Our target was a DUF1798 family protein from Piscibacillus halophilus, or possibly one domain of it. The site was a mostly helical surface, with hydrophobic side chains flanked by charged ones and loops at its edge.

The target sequence: MRLTEEIKNRDLEEMHHRYFYERKFDRKNYDDFNLMKQEATPVFEKIEKWEEEANTHVHKLPIFPNQIKNTKDNIEIMILHSYFNDVRKKRFVELYQSVQYNLNLILDQ

The starting minibinder, 72 residues long: PSERSSLRILLKIARLFLSLLPEQAPDEDEREEKEEEYEAEIEEIEELAKSGADPEEVEKVVSKVIVAAASQ

The two are predicted to dock like this:
């Protein structure tokens, strides 16, 4: 599954880098919201396609359907947290590790 | 199709953004009230989009909701 590799190796790593090393966006600044929206829209579209593909093949995967939904939800939340840096580092890393674990299960089959 | 796809993604992003704001509410009753308020606003916007309103008009309504919520 090509999208799984892209999300793991590109998008997830960009979120991690953004959270730790880039400027914190201000939730009260609409220009920041618009910039986040413009940059993140293609990532949200990719995650939707990923979820549809994963659900279509879920009976062949070593995960349950609710793990697919939880992974998608966690990635979407991470996108926002990576821009606004509005969650503690420990929590962000827990989300990152949870998502990475599930994506690796899919890739290692 | 691409304009509708972009609008759908905008609404998803807005809904997610609004869902994270109530986490700072001082008690559960206030948190639930804000969650209900934001859900109602998003539902009205989604109905506006379904009624065939111009995507630019829908975007303007979304921006007003986002700015108002973020200012609270």
């Amino acid at each position: 599954m090509r999208l799984t590799e892209e999300i793991k190796n590109r998008d997830l790593e960009e979120m991690h880098h953004r959270y730790f090393y880039e400027r914190k966006f201000d939730r009260k600044n609409y220009d920041d919201f618009n910039l986040m929206k413009q940059e993140a829209t293609p990532v949200f579209e990719k995650i939707e396609k990923w979820e549809e593909e994963a659900n279509t093949h879920v009976h062949k995967l070593p995960i349950f359907p609710n793990q697919i939904k939880n992974t998608k939800d966690n990635i979407e939340i991470m996108i926002l947290h990576s821009y606004f840096n509005d969650v503690r580092k420990k929590r962000f890393v827990e989300l990152y590790q949870s998502v990475q674990y599930n994506l690796n299960l899919i890739l290692d089959q | 199709p691409s304009e509708r796809s972009s609008l759908r993604i905008l609404l998803k992003i807005a809904r997610l953004f609004l869902s994270l704001l109530p986490e700072q509410a001082p008690d559960e009753d206030e948190r639930e009230e804000k969650e209900e308020e934001y859900e109602a606003e998003i539902e009205e916007i989604e109905e506006l989009a379904k009624s065939g309103a111009d995507p630019e008009e829908v975007e303007k309504v979304v921006s007003k909701v986002i700015v108002a919520a973020a200012s609270q």

The binder laid its first helix across target Phe33, Phe44 and Leu80, and its third against target Tyr30. Nothing here was measured: every structure and every effect on binding came from a prediction model.

We began with the binder substitutions S6R, K12M and I66V. Ser6 had no steady contact, Lys12 touched target Phe44 and formed salt bridges with Glu48 and Glu76, and Ile66 lay against target Tyr30 and Phe33. This mutant behaved as an improved binder in the prediction and became the current lead. Met12 kept Phe44 without the salt bridges, Val66 kept Phe33, and Arg6 found no steady partner. No single substitution could be credited.

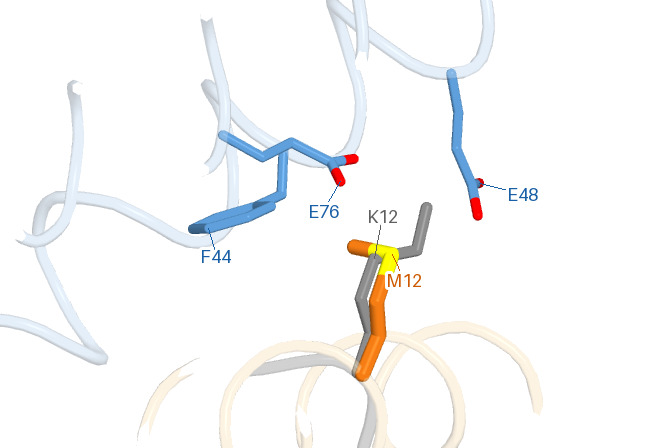
K12M beside target Phe44, Glu48 and Glu76, with the old side chain gray, the new one orange and target residues blue. Each close-up shows one of several predicted models, with close polar atoms joined by dashes; the text counts only contacts that most of the models share.

Next came M12L, L20P and L21G, at residues touching target Phe44, Leu80 and Arg27, respectively. They made predicted binding far weaker, and the model could not place the binder confidently. Proline and glycine side by side probably destabilized the first helix.

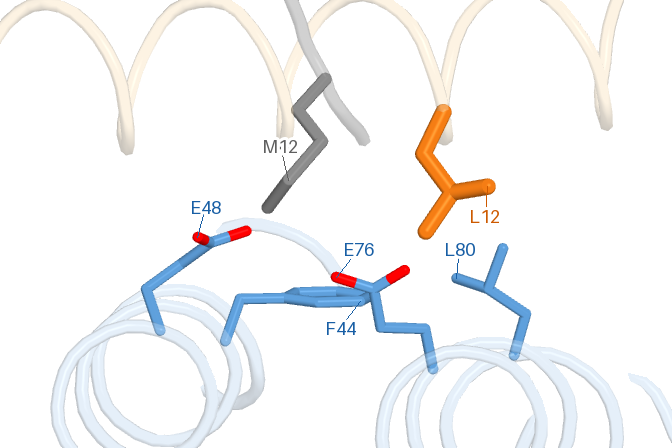
M12L with target Phe44, Glu48, Glu76 and Leu80.

F17L replaced a ring nestled among target Arg27, Phe33 and Phe84. The predicted call was a large loss of binding. Leucine reached target Phe33, Leu80 and Phe84 but no longer packed against Arg27, suggesting that this spot favored a broad aromatic face.

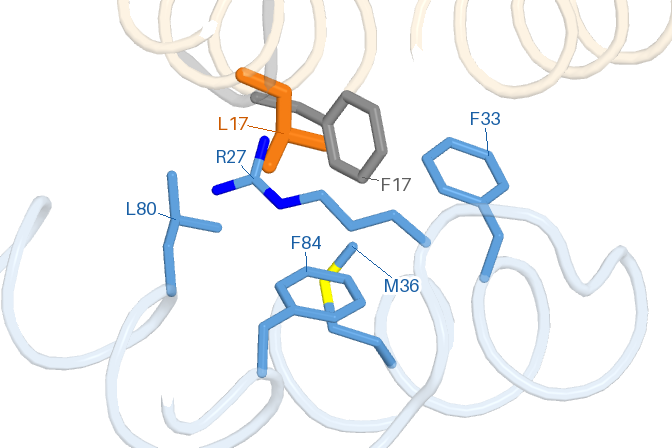
F17L among target Arg27, Phe33, Leu80 and Phe84.

L10Q changed a leucine resting on target Lys37. The mutant was a better predicted binder and took over as the current lead. Glutamine still lay along Lys37, but also hydrogen-bonded to it and touched target Thr41. An amide likely suited this polar edge because it could engage the lysine's charged tip.

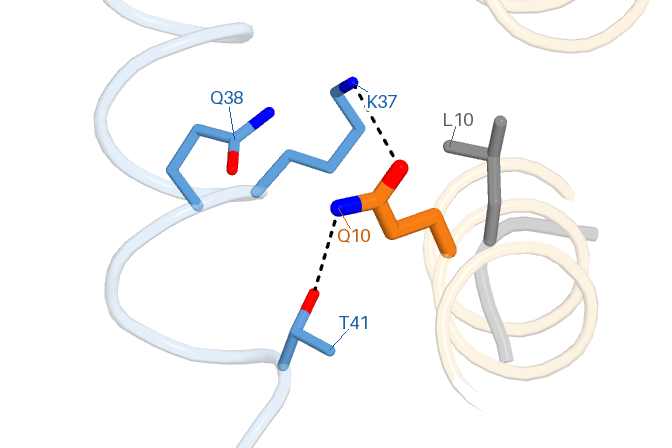
L10Q with target Lys37 and Thr41.

S63N enlarged a serine that only grazed target Tyr30. It made computed binding much weaker. Asparagine hydrogen-bonded to target Tyr30 and Lys37, but binder Val62 and Val65 came away from target Phe33. The added bulk may have disturbed the seating of the third helix.

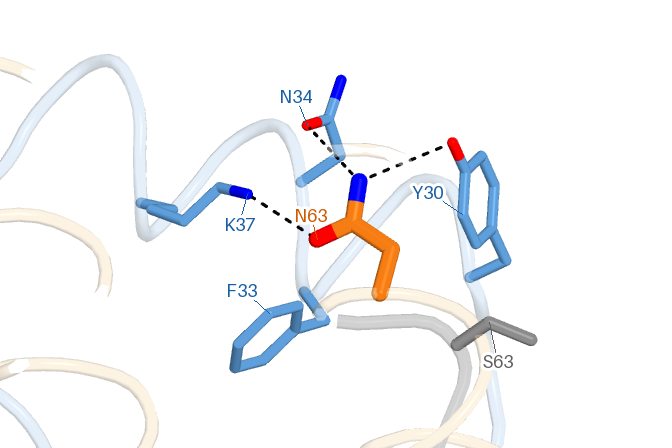
S63N with target Tyr30, Phe33, Asn34 and Lys37.

Q24E altered a glutamine that leaned on target Arg27 and hydrogen-bonded to the backbone of Asp86. The prediction was sharply reduced binding. Glutamate held no steady contact, perhaps because it could not donate a hydrogen bond and brought negative charge toward the aspartate.

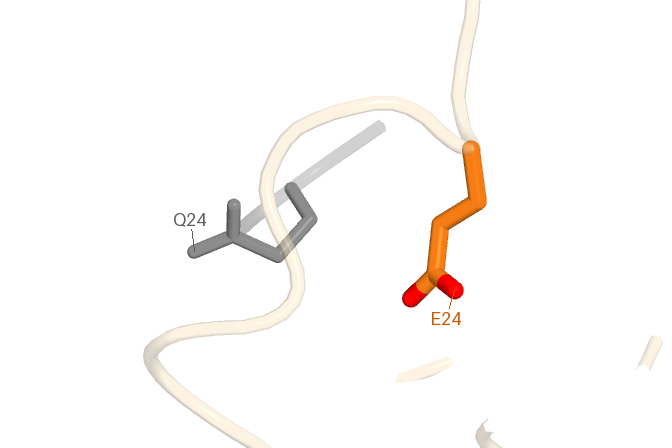
Q24E, with the old binder laid onto the new pose and no target residue near enough to draw.

V62I extended a valine touching target Tyr30, Phe33 and Lys37. In the model, this mutant was about equivalent to the current lead, which stayed. Isoleucine merely brushed Lys37, while new contacts from binder Ser63 to target Phe33 and Asn34 may have compensated.

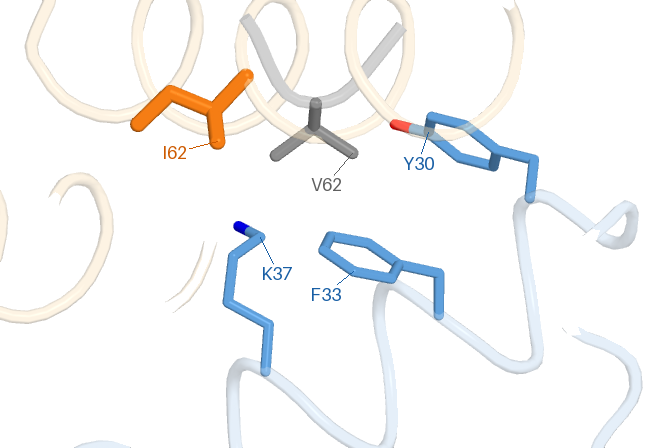
V62I with target Tyr30, Phe33 and Lys37.

L16K changed a leucine surrounded by target Phe44, Glu76, Ile77 and Leu80. Predicted binding became far weaker. Lysine formed salt bridges with target Asp73 and Glu76 but left Phe44 and Ile77. The charge pairs apparently could not repay the lost hydrophobic packing.

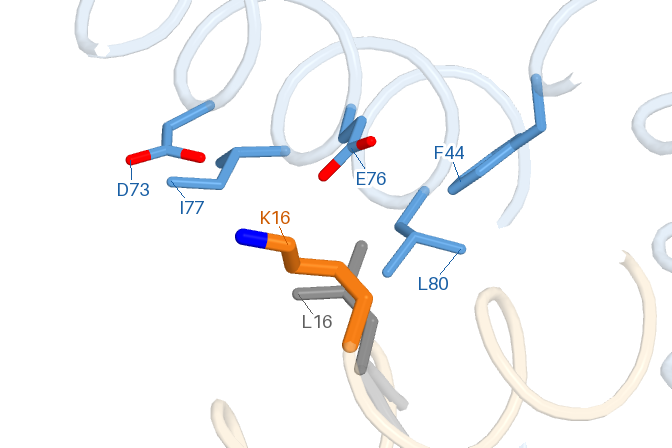
L16K with target Phe44, Asp73, Glu76, Ile77 and Leu80.

Another mutant combined L16K, at that same nestled leucine, with P1S and E23A, where neither original residue had a steady contact. The predicted call was reduced binding, though less severely than with L16K alone. Lysine made the same trade, and Ser1 and Ala23 stayed clear of the target, so the contacts left the milder penalty unexplained.

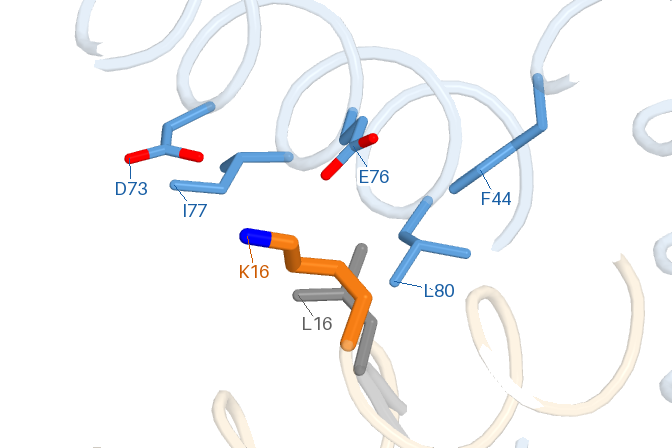
L16K in the combined mutant, with target Phe44, Asp73, Glu76, Ile77 and Leu80.

Then came R6Y, I9F and Q10D. In the current lead, all three residues touched target Thr41, with Ile9 also reaching target Phe44 and Glu45, and Gln10 bonding to target Lys37. The mutant was modelled as a severely compromised binder, with no reliable pose. Two new rings may have crowded this stretch, but blame could not be assigned.

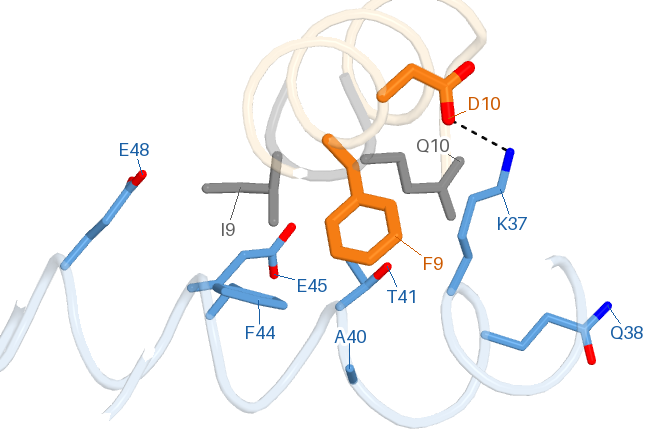
I9F and Q10D with target Lys37, Thr41, Phe44 and Glu45.

P1S on its own replaced the terminal proline, which had no lasting contact. It made essentially no difference to predicted binding and was not kept. Serine likewise stayed off the target, as one might expect at a loose chain end.

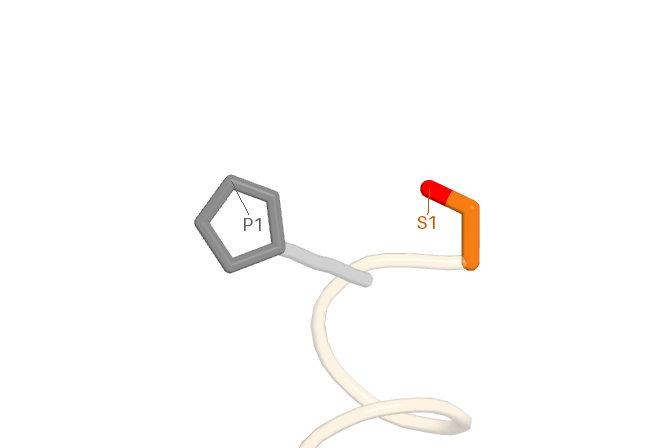
P1S, with the old binder laid onto the new pose and no target residue close enough to show.

Q24Y revisited the glutamine spanning target Arg27 and the Asp86 backbone. The model called it a loss of binding. Tyrosine touched both residues and hydrogen-bonded to Asp86, but the backbone bond was gone. As with glutamate, losing that particular bond may have mattered.

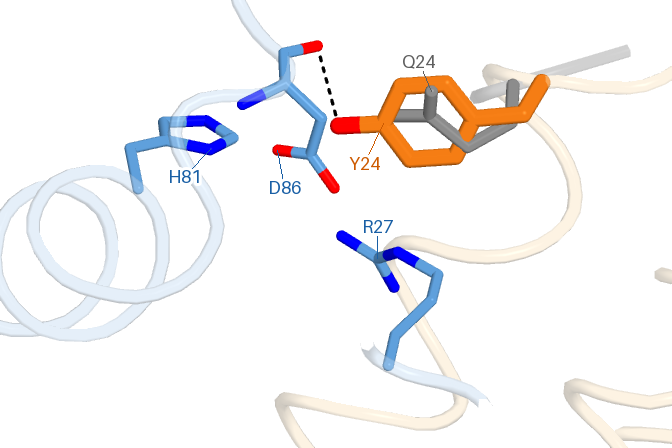
Q24Y with target Arg27, His81 and Asp86.

L21E, Q24N and A70F came together. Leu21 had grazed target Arg27, Gln24 had engaged Arg27 and Asp86, and Ala70 had skimmed target Lys28. This mutant was a far poorer predicted binder. The pose shifted, Phe70 settled against Arg27, and neither Glu21 nor Asn24 held a contact. Asparagine may have been too short, although the new ring could also have moved the binder.

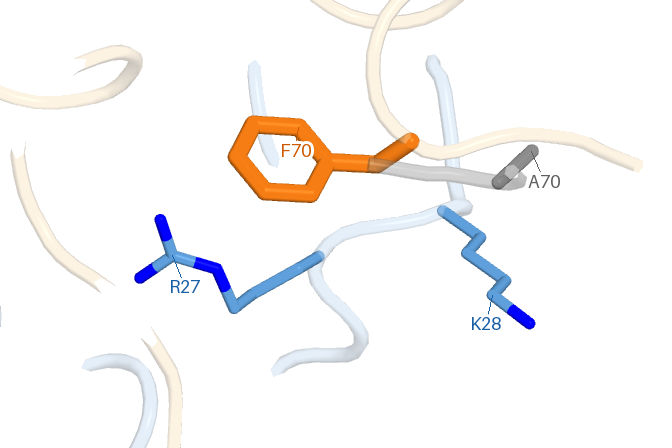
A70F with target Arg27 and Lys28.

We also saw S5T, R8F and L16F. Ser5 had brushed target Glu45, Arg8 had paired with target Glu48, and Leu16 had sat between target Phe44 and Leu80. These made computed binding far weaker, leaving no trustworthy pose. Losing the salt bridge or overfilling the leucine's pocket could each have contributed.

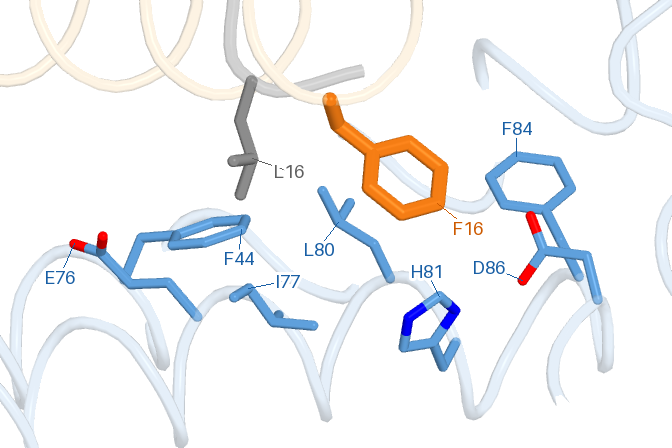
L16F with target Phe44, Glu76, Ile77 and Leu80.

A14I enlarged an alanine just within reach of target Phe33. The predicted call was no real change, so the current lead stood. Isoleucine packed against Phe33, but binder Val62 lost that ring and Gln24 let go of target Arg27, so gains and losses perhaps cancelled.

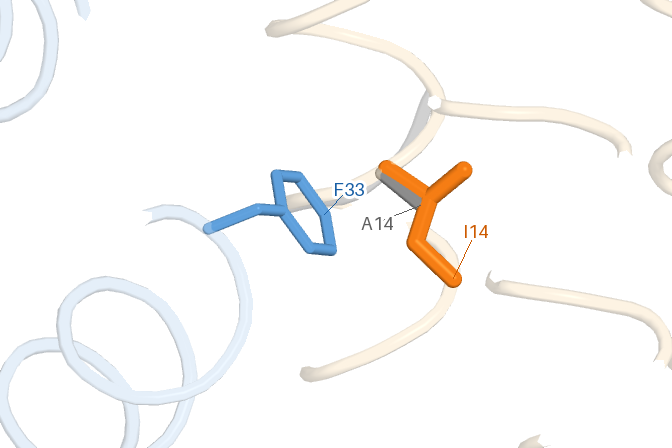
A14I beside target Phe33.

Q10W, I13W and A69E followed. Gln10 had engaged target Lys37 and Thr41, Ile13 had nestled against target Met36, Ala40 and Phe44, and Ala69 had touched target Arg27. The mutant behaved as a badly compromised binder in the prediction, without a confident placement. Two tryptophans a helical turn apart were plausibly too bulky, though neither was tested alone.

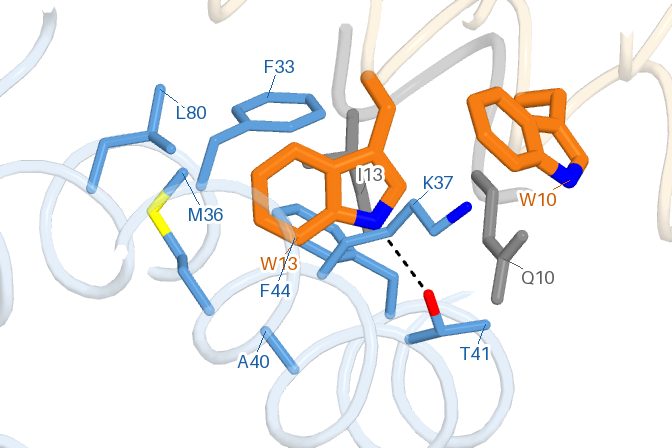
I13W and Q10W with target Met36, Lys37, Ala40, Thr41 and Phe44.

Another set was R6L, I9M and E59Q. Arg6 and Ile9 had shared target Thr41, while Glu59 had hydrogen-bonded to target Tyr30 and formed a salt bridge with Lys37. Predicted binding became much weaker, and no dependable pose emerged. Neutralizing the glutamate or reshaping the packing around Thr41 might have been responsible.

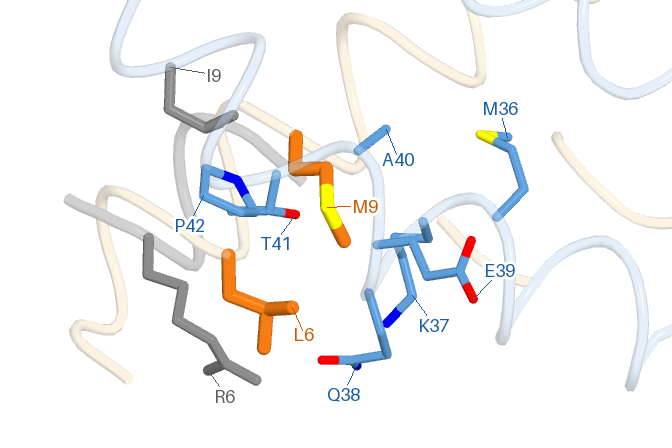
I9M and R6L, with the mutant laid onto the earlier design's pose, near target Lys37, Ala40 and Thr41.

I9L swapped in an isomer for the isoleucine touching target Thr41, Phe44 and Glu45. The model's call was greatly reduced binding. Leucine kept Thr41 and Glu45 but missed Phe44, and binder Ile13 slipped off target Ala40. Isoleucine's branching close to the backbone probably mattered here, beyond hydrophobicity alone.

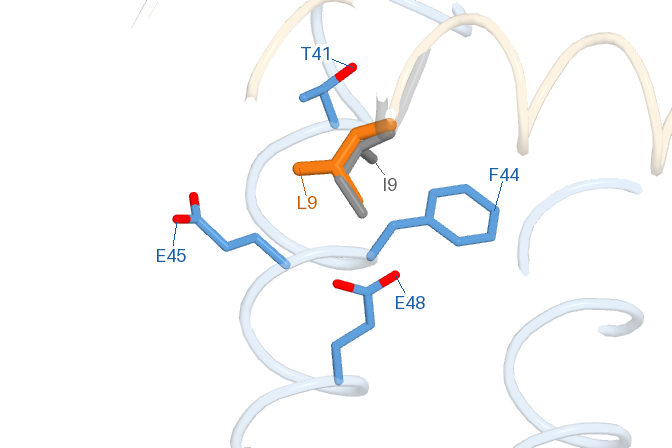
I9L with target Thr41, Phe44, Glu45 and Glu48.

The best design overall therefore carried S6R, L10Q, K12M and I66V. It was predicted to bind far better than the start, with a confidently modelled interface.

Its sequence: PSERSRLRIQLMIARLFLSLLPEQAPDEDEREEKEEEYEAEIEEIEELAKSGADPEEVEKVVSKVVVAAASQ

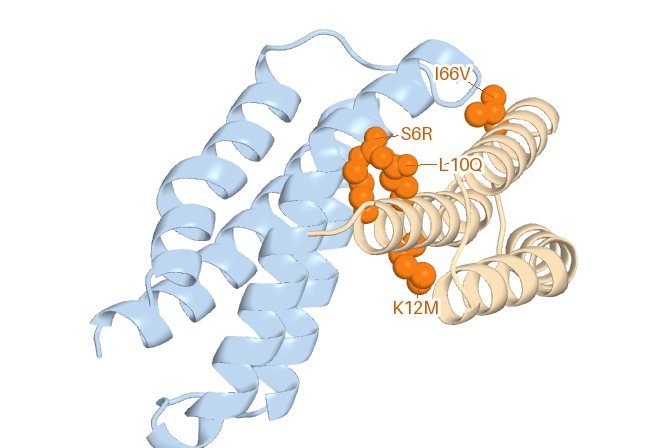
The final complex, with the target pale blue, the binder pale orange and side chains that differ from the start as orange spheres.

So what did this target want? The predictions favored a closely fitted hydrophobic stripe on the binder's first helix: Ile9 and Leu16 against target Phe44, and aromatic Phe17 among target Arg27, Phe33, Leu80 and Phe84. Binder Ile13 completed the stripe, though it was never changed alone.

At the edges, they favored glutamine at binder position 10 for target Lys37, and at 24 for the target's Asp86 backbone. The third helix presented valines to target Tyr30 and Phe33, with a small serine preferred to asparagine at 63. Binder Arg8 and Glu59 supplied salt bridges whose individual worth was not isolated.

The predictions argued against charge at binder position 16, leucine at 9 or 17 and, more tentatively, helix breakers or several bulky additions at once. New hydrogen bonds and salt bridges looked worthwhile only when the hydrophobic packing survived.